# Side-chain requirements for a minibinder against a Tabrizicola Hcp protein

The binder covers an exposed strand and the adjoining sheet face of an Hcp family type VI secretion system effector from Tabrizicola sp. Every structure and every effect on binding described here comes from computational prediction, not measurement.

Target sequence: MAVSIYAKFPNGITGEAKQAGHEDEVVILSLSWGVSRPATLTGNSRQTGVPSFSDVSLMKETDSASHDLFMACAKATALDEIVITFVKDAGDEHMDYLQYTLKNCLISSYQVSGSSGGTTATESVSISYTELKALYKKQESDHSGSSDHEAEFDLMARV

Starting binder, 81 residues: SYYFIFIFPEPKSEKTLRDVLRYLLERAKRRGLDLSAAMRMAAEQLEETENLEIMLEFLEEQDDPGLREAIEYVREKIRRQ

In silico complex, binder last:
């Protein structure tokens, strides 16, 4: 079963994806993201700090979005909403099964790795945000068919 | 505590695979992560034997003791193919 990742950017920033339902989105080669909560032991008690959410980091090949993302980084352009969708291929169907929605975004870094021999360069893009919401579409198998199960959660709180 | 997610579609080319692995390794180093744990996360998402063999070459080329456990994991996964 193959998985694909697409990013939809606002402000007319478009990529070159051809997947039905995700046309002109940005094709993503990898995504990374992390969260930490420092904890300190003081005497016989535990103190926890505020959770720290990392920027979302993406890899992509150079495409039609590259110039716009570079300029958005250089200008600190406010990007209202970035949607990252994970799609799996189940036979003849392509199913969105996980979607991250990032709100109040900035492109916090943009980097290009050189390529020789006429191949397309790869780039990394980091996204700063104030909210991250995840929608997971759960598949269940039973004898009468599958059912969809949606869950929505807010993974981030601002201090 | 620290929680790190790395997700990538299995690459169709050696160049893309090497680029993604290099990026993950550099990011893990900058963040002070356990290098073998980070690279194992990528290896778990690879199913094609050719890609596992490319990853093994990549890891061995780094000549980094912090990658020993990841190298062992990839070798075993290839053997189970």
């Amino acid at each position: 079963m193959a998985v694909s990742i697409y990013a939809k950017f606002p402000n007319g920033i478009t990529g070159e994806a051809k997947q039905a339902g995700h046309e002109d989105e940005v094709v993503i080669l990898s995504l990374s993201w992390g969260v930490s909560r420092p904890a300190t032991l003081t005497g016989n008690s535990r103190q926890t700090g505020v959770p720290s959410f990392s920027d979302v980091s993406l890899m992509k090949e150079t495409d039609s979005a590259s110039h716009d993302l570079f300029m958005a980084c250089a200008k600190a352009t406010a990007l209202d909403e970035i949607v990252i969708t994970f799609v799996k291929d189940a036979g003849d169907e392509h199913m969105d099964y996980l979607q991250y929605t990032l709100k109040n975004c900035l492109i916090s870094s943009y980097q290009v790795s050189g390529s020789s021999g006429g191949t397309t360069a790869t780039e990394s893009v980091s996204i700063s945000y104030t909210e991250l919401k995840a929608l997971y579409k759960k598949q269940e198998s039973d004898h009468s068919g599958s059912s969809d199960h949606e869950a929505e959660f807010d993974l981030m709180a601002r201090v | 505590s620290y929680y790190f997610i790395f997700i990538f579609p299995e690459p169709k080319s050696e160049k893309t695979l090497r680029d993604v692995l290099r990026y993950l390794l550099e990011r893990a180093k900058r963040r002070g992560l356990d290098l073998s744990a980070a690279m194992r996360m990528a290896a778990e998402q690879l199913e094609e034997t050719e890609n596992l063999e490319i990853m093994l070459e990549f890891l061995e080329e780094q000549d980094d003791p912090g990658l020993r456990e990841a190298i062992e994991y990839v070798r075993e996964k290839i053997r189970r193919q």

The binder's first strand pairs with the target through backbone hydrogen bonds, joining binder positions 1, 3, 5 and 7 to target Arg37, Val35, Trp33 and Leu31, respectively. Its first helix lies across target Leu29, Met59 and Thr122. Each trial mutates the incumbent, the best binder so far.

## 1. Position 7

With tryptophan in place of Ile7, the binder is predicted to lose affinity. The isoleucine pairs with target Leu31 and rests against target Phe86, whereas the variant has no reliable pose. The larger ring may be hard to accommodate in this background, and the starting design stays.

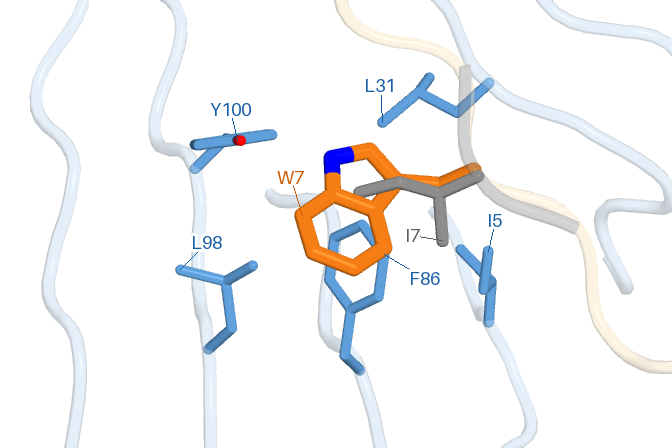
Tryptophan in place of Ile7 near target Leu31 and Phe86, with the old side chain gray, the new one orange and target residues blue. Throughout, dashed lines are the polar contacts of just the one model drawn; only those that persist from model to model count as bonds in the text.

## 2. Positions 1, 3 and 8

The variant with alanine in place of Ser1, methionine in place of Tyr3 and leucine in place of Phe8 is predicted to bind more loosely than the incumbent. The original residues engage target Arg37, Val35 and Ser30, respectively. The variant cannot be placed with confidence, and no single mutation can be blamed.

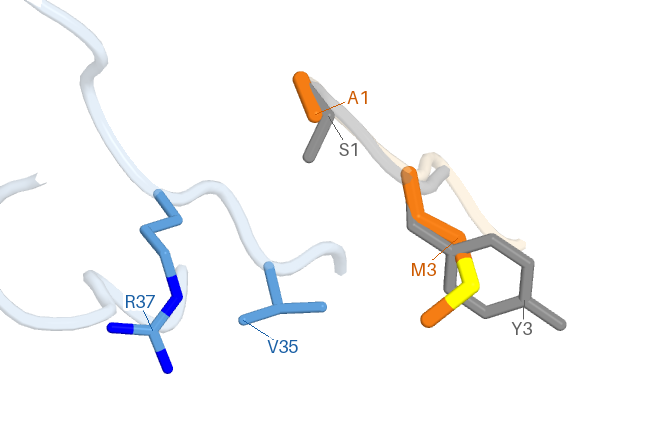
Methionine in place of Tyr3 and alanine in place of Ser1, with target Val35 and Arg37.

## 3. Positions 16 and 31

The predicted effect of tyrosine in place of Thr16 and serine in place of Arg31 is a reduction in binding. The threonine sits against target Leu29, while the arginine only grazes target Ser54. Crowding by tyrosine is plausible, but the variant's pose is too uncertain to show it.

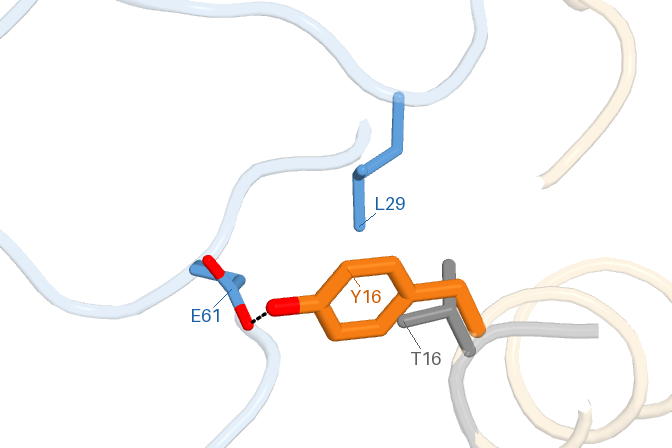
Tyrosine in place of Thr16, with target Leu29 and Glu61.

## 4. Positions 7 and 23

With tryptophan in place of Ile7 and asparagine in place of Tyr23, the binder is predicted to bind better. Tryptophan preserves the contacts with target Leu31 and Phe86. Asparagine keeps target Met59 but gives up tyrosine's hydrogen bond to target Ser57 and its contact with target Ser124. Since tryptophan alone fares worse, asparagine makes the difference here, perhaps by letting the helix settle closer. Both mutations are carried forward.

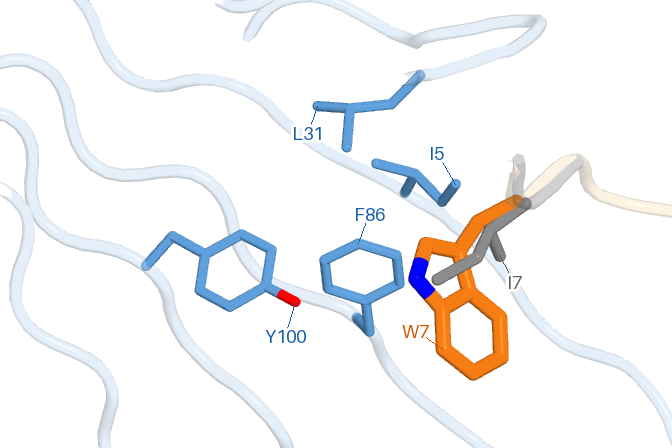
Tryptophan in place of Ile7, with target Ile5, Leu31, Phe86 and Tyr100.

## 5. Positions 1, 7 and 16

Alanine in place of Ser1, valine in place of Trp7 and tyrosine in place of Thr16 are predicted to give much weaker binding. The incumbent's contacts with target Arg37, Leu31, Phe86 and Leu29 give way to an uncertain pose. Valine offers far less nonpolar surface than tryptophan, although both other mutations also appear in earlier losses.

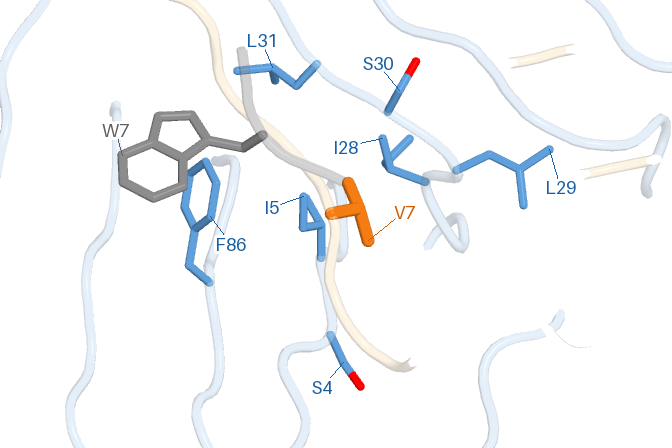
Valine in place of Trp7, overlaid on the incumbent's pose near target Leu31 and Phe86.

## 6. Position 8

The variant with tyrosine in place of Phe8 is predicted to lose much of its affinity. This loop phenylalanine lies against target Ser30, and adding one hydroxyl leaves no dependable pose. The site may not suit a longer, polar-tipped ring.

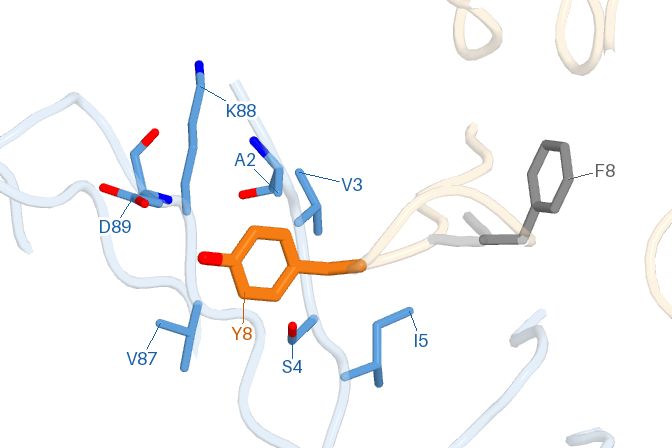
Tyrosine in place of Phe8, overlaid on the incumbent's pose with target Val3, Ile5 and Lys88.

## 7. Positions 19 and 20

Phenylalanine in place of Asp19 and histidine in place of Val20 are expected to make the complex far looser. The aspartate brushes target Met59 and Thr122, and the valine meets target Ser30. No convincing pose emerges, possibly because the new rings hold the helix away from the sheet.

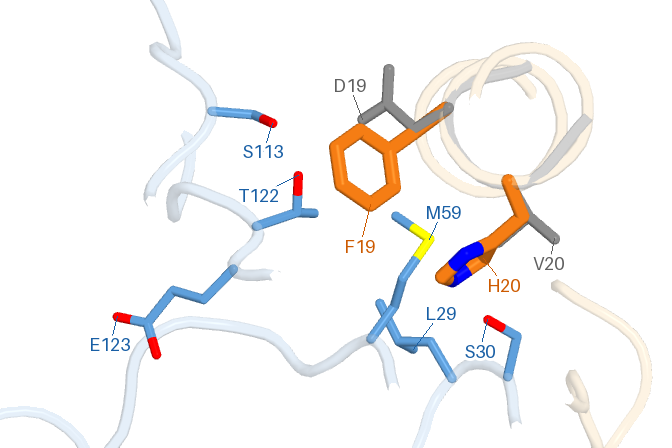
Histidine in place of Val20 and phenylalanine in place of Asp19, overlaid on the incumbent's pose near target Ser30, Met59 and Thr122.

## 8. Positions 2 and 16

The computed effect of asparagine in place of Tyr2 and valine in place of Thr16 is an improvement in binding. Tyrosine's packing against target Gly34 and Ser36 becomes a light touch along target Val35 to Arg37. Valine keeps threonine's shape and its contact with target Leu29, but trades the hydroxyl for a methyl, which should suit a leucine neighbor. Binder Arg27 also gains contact with target Ser57. The two contributions cannot be separated, and both mutations are kept.

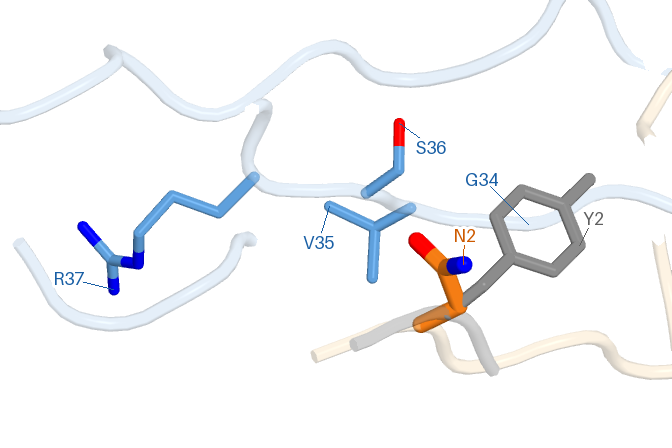
Asparagine in place of Tyr2, alongside target Gly34 to Arg37.

## 9. Position 8

Next to the incumbent, the variant with methionine in place of Phe8 is expected to bind better. Phenylalanine leans on target Ser30, whereas methionine only skims target Leu29 and Ser30, and binder Pro9 loses its contact with that leucine. These thinner contacts do not explain the gain, though a flexible chain may fit the loop more easily than a ring. Methionine is retained.

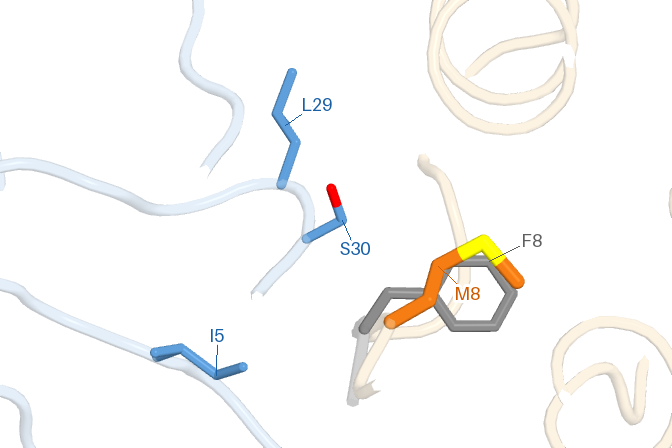
Methionine in place of Phe8, with target Ile5, Leu29 and Ser30.

## 10. Position 7

Leucine in place of Trp7 is predicted to weaken binding. Both residues pair with target Leu31 and contact target Phe86, so the partners are unchanged. With asparagine at binder position 23, the broader indole presumably covers this hydrophobic patch more fully. Tryptophan stays.

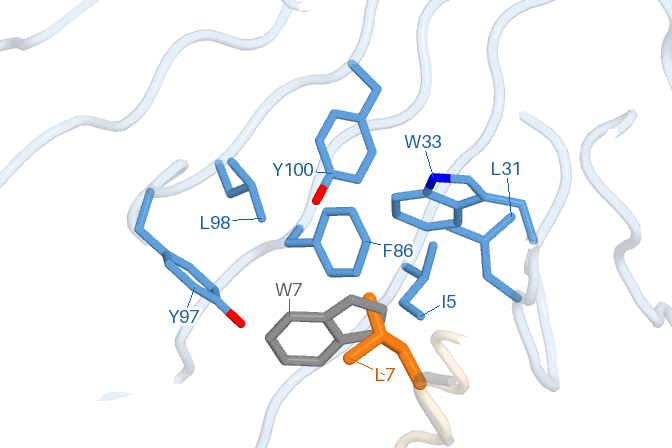
Leucine in place of Trp7, with target Leu31, Phe86 and Leu98.

## 11. Position 20

With tyrosine in place of Val20, the binder is predicted to lose affinity sharply. Valine nestles among target Leu29, Ser30 and Met59, while the variant finds no reliable placement. Together with the earlier histidine, this suggests too little room for a ring.

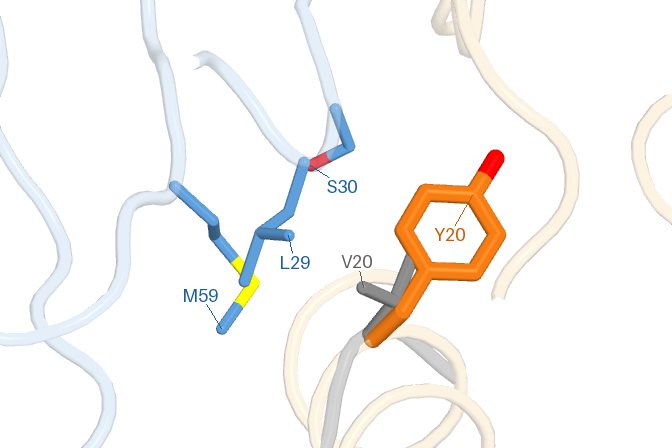
Tyrosine in place of Val20, overlaid on the incumbent's pose with target Leu29, Ser30 and Met59.

## 12. Positions 3, 5 and 27

Histidine in place of Tyr3, valine in place of Ile5 and glutamine in place of Arg27 are predicted to give a tighter complex. The two smaller strand residues retain their pairing and packing with target Val35 and Trp33. Glutamine keeps arginine's hydrogen bond to target Ser32 but not the one to target Ser57. The contacts offer no clear cause for the gain, and all three mutations pass into the incumbent.

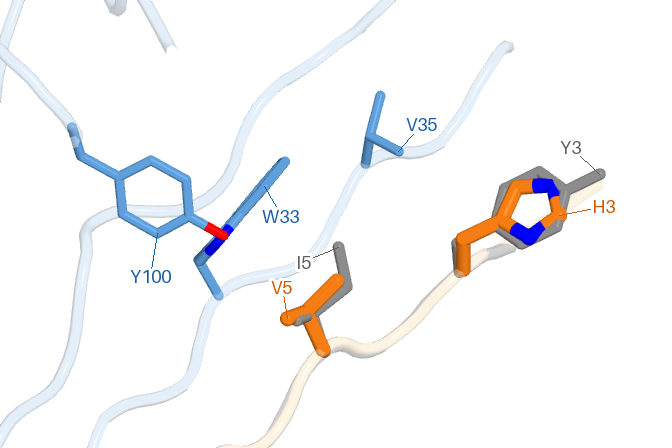
Valine in place of Ile5 and histidine in place of Tyr3, with target Trp33, Val35 and Tyr100.

## 13. Position 16

The predicted effect of leucine in place of Val16 is a large reduction in binding. Leucine still meets target Leu29 but also reaches target Glu61. Pressing nonpolar bulk against a carboxylate may cost more than the added contact returns, and valine remains.

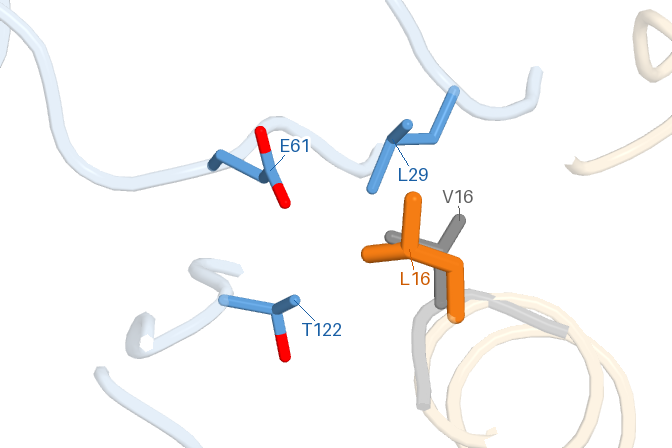
Leucine in place of Val16, with target Leu29, Glu61 and Thr122.

## 14. Positions 10, 16 and 23

With arginine in place of Glu10, phenylalanine in place of Val16 and glutamine in place of Asn23, the binder is expected to bind far worse. Arginine grazes target Val3, where glutamate has no stable partner. Phenylalanine extends beyond target Leu29 to Glu61 and Thr122. Glutamine keeps target Met59 but exchanges the hydrogen bond asparagine now makes to target Ser124 for one to target Ser57. Binder Pro9 regains target Leu29. Bulk at position 16 is a plausible cause, given the leucine result, but is not isolated.

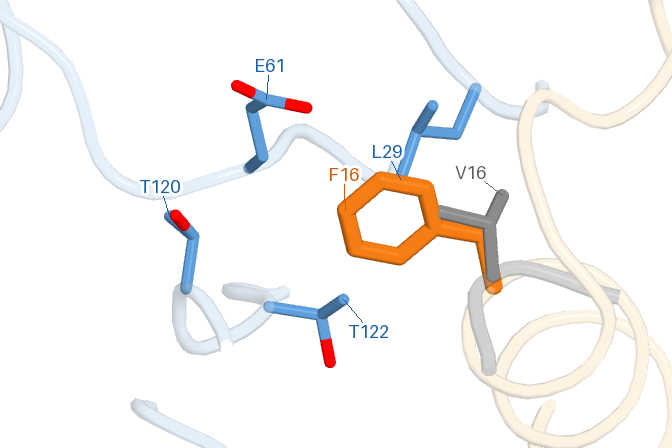
Phenylalanine in place of Val16, with target Leu29, Glu61, Thr120 and Thr122.

## 15. Positions 5 and 6

For glycine in place of Val5 and tyrosine in place of Phe6, the predicted result is much poorer binding. The original residues lie against target Trp33 and Ser30, and the variant has no trustworthy pose. Glycine removes a side chain and favors strands poorly, so it may loosen the pairing, though tyrosine could also contribute.

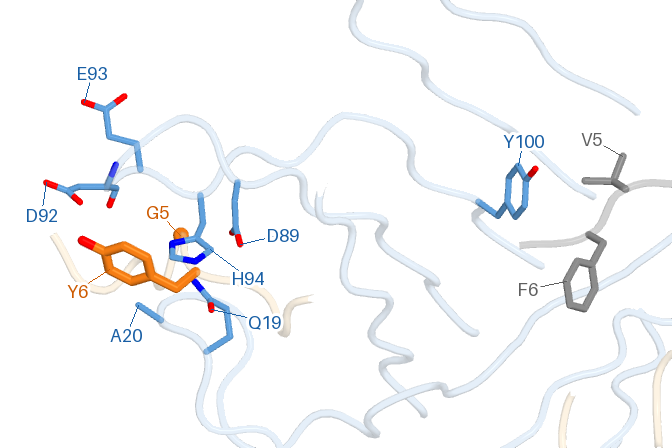
Tyrosine in place of Phe6 and glycine in place of Val5, overlaid on the incumbent's pose with target Asp89, His94 and Tyr100.

## 16. Positions 10 and 27

The variant with tyrosine in place of Glu10 and glutamate in place of Gln27 is predicted to lose affinity. Tyrosine adds only a glancing contact with target Val3, and glutamate preserves the hydrogen bond to target Ser32. Binder Pro9 picks up target Leu29, but binder Trp7 loses its packing against target Leu31 and Leu98. That shift, or the new charge at position 27, may account for the decline.

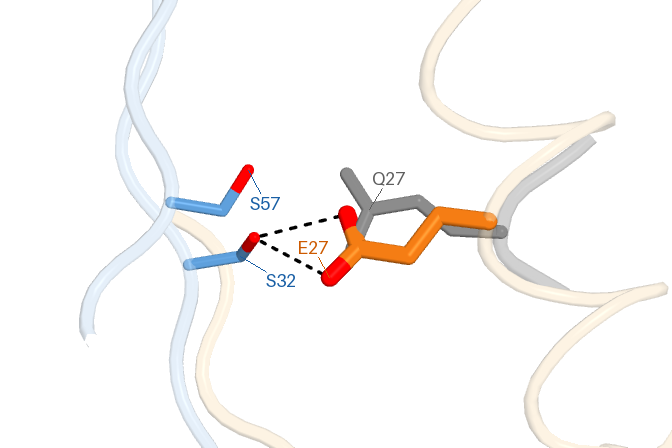
Glutamate in place of Gln27, with target Ser32 and Ser57.

## 17. Positions 5, 10 and 15

With glutamate in place of Val5, leucine in place of Glu10 and glycine in place of Lys15, the variant is predicted to bind more loosely than the incumbent. Glutamate maintains the contacts with target Trp33 but brings a charge beside its ring, and leucine scarcely reaches target Val3. Glycine merely brushes target Ser116, forfeiting lysine's packing against target Thr119 and its hydrogen bond to the target Thr120 backbone. Either the charge or the lost contacts could be responsible.

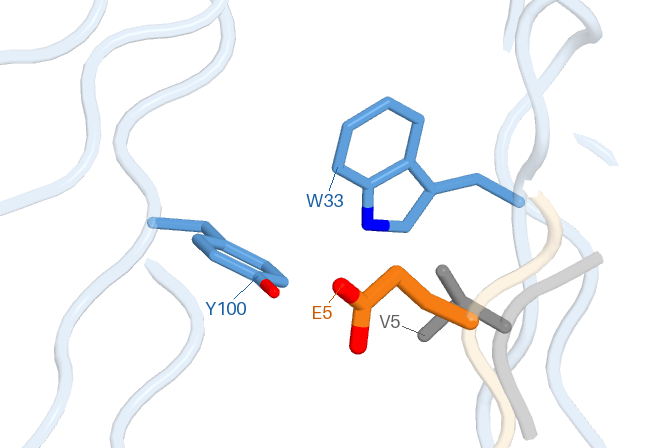
Glutamate in place of Val5, with target Trp33 and Tyr100.

## What the predictions favor

The best design is the incumbent from trial 12, which has a confident modelled interface and is predicted to bind far better than the start. It carries forward Asn2, His3, Val5, Trp7, Met8, Val16, Asn23 and Gln27.

Final sequence: SNHFVFWMPEPKSEKVLRDVLRNLLEQAKRRGLDLSAAMRMAAEQLEETENLEIMLEFLEEQDDPGLREAIEYVREKIRRQ

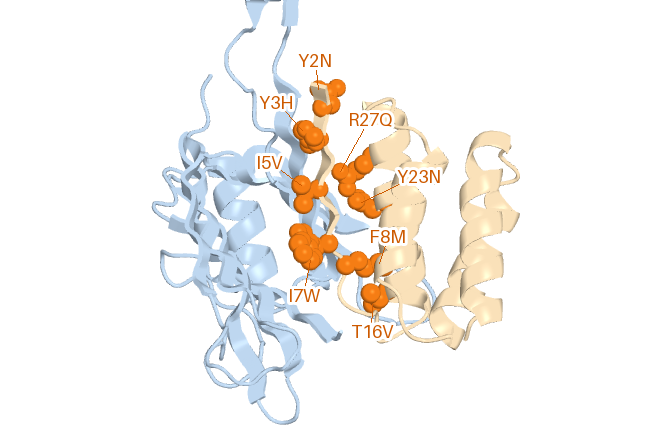
The final complex, with the target pale blue, the binder pale orange and side chains that differ from the start as orange spheres.

The predictions favor a strand paired to the target through binder positions 1, 3, 5 and 7. The preferred strand sets histidine against target Val35, a branched nonpolar residue against target Trp33, and tryptophan against target Leu31, Phe86 and Leu98, while binder Phe4 and Phe6 cover target Ser32 and Ser30. The tryptophan is favored only in designs that also have asparagine at position 23. In the following loop, flexible methionine is preferred to an aromatic ring at position 8.

Along the helix, the predictions favor compact valines at positions 16 and 20, over target Leu29 and Met59, flanked by hydrogen-bonding side chains. Binder Lys15, Asp19, Asn23 and Gln27 reach the target's Thr120 backbone, Thr122, Ser124 and Ser32, respectively. The changes most clearly to avoid are leucine at 16, tyrosine at 8 or 20, and leucine in place of Trp7. On weaker evidence from combined mutations, the predictions also disfavor rings at 16 or 19, glycine or glutamate at 5, and removal of Lys15.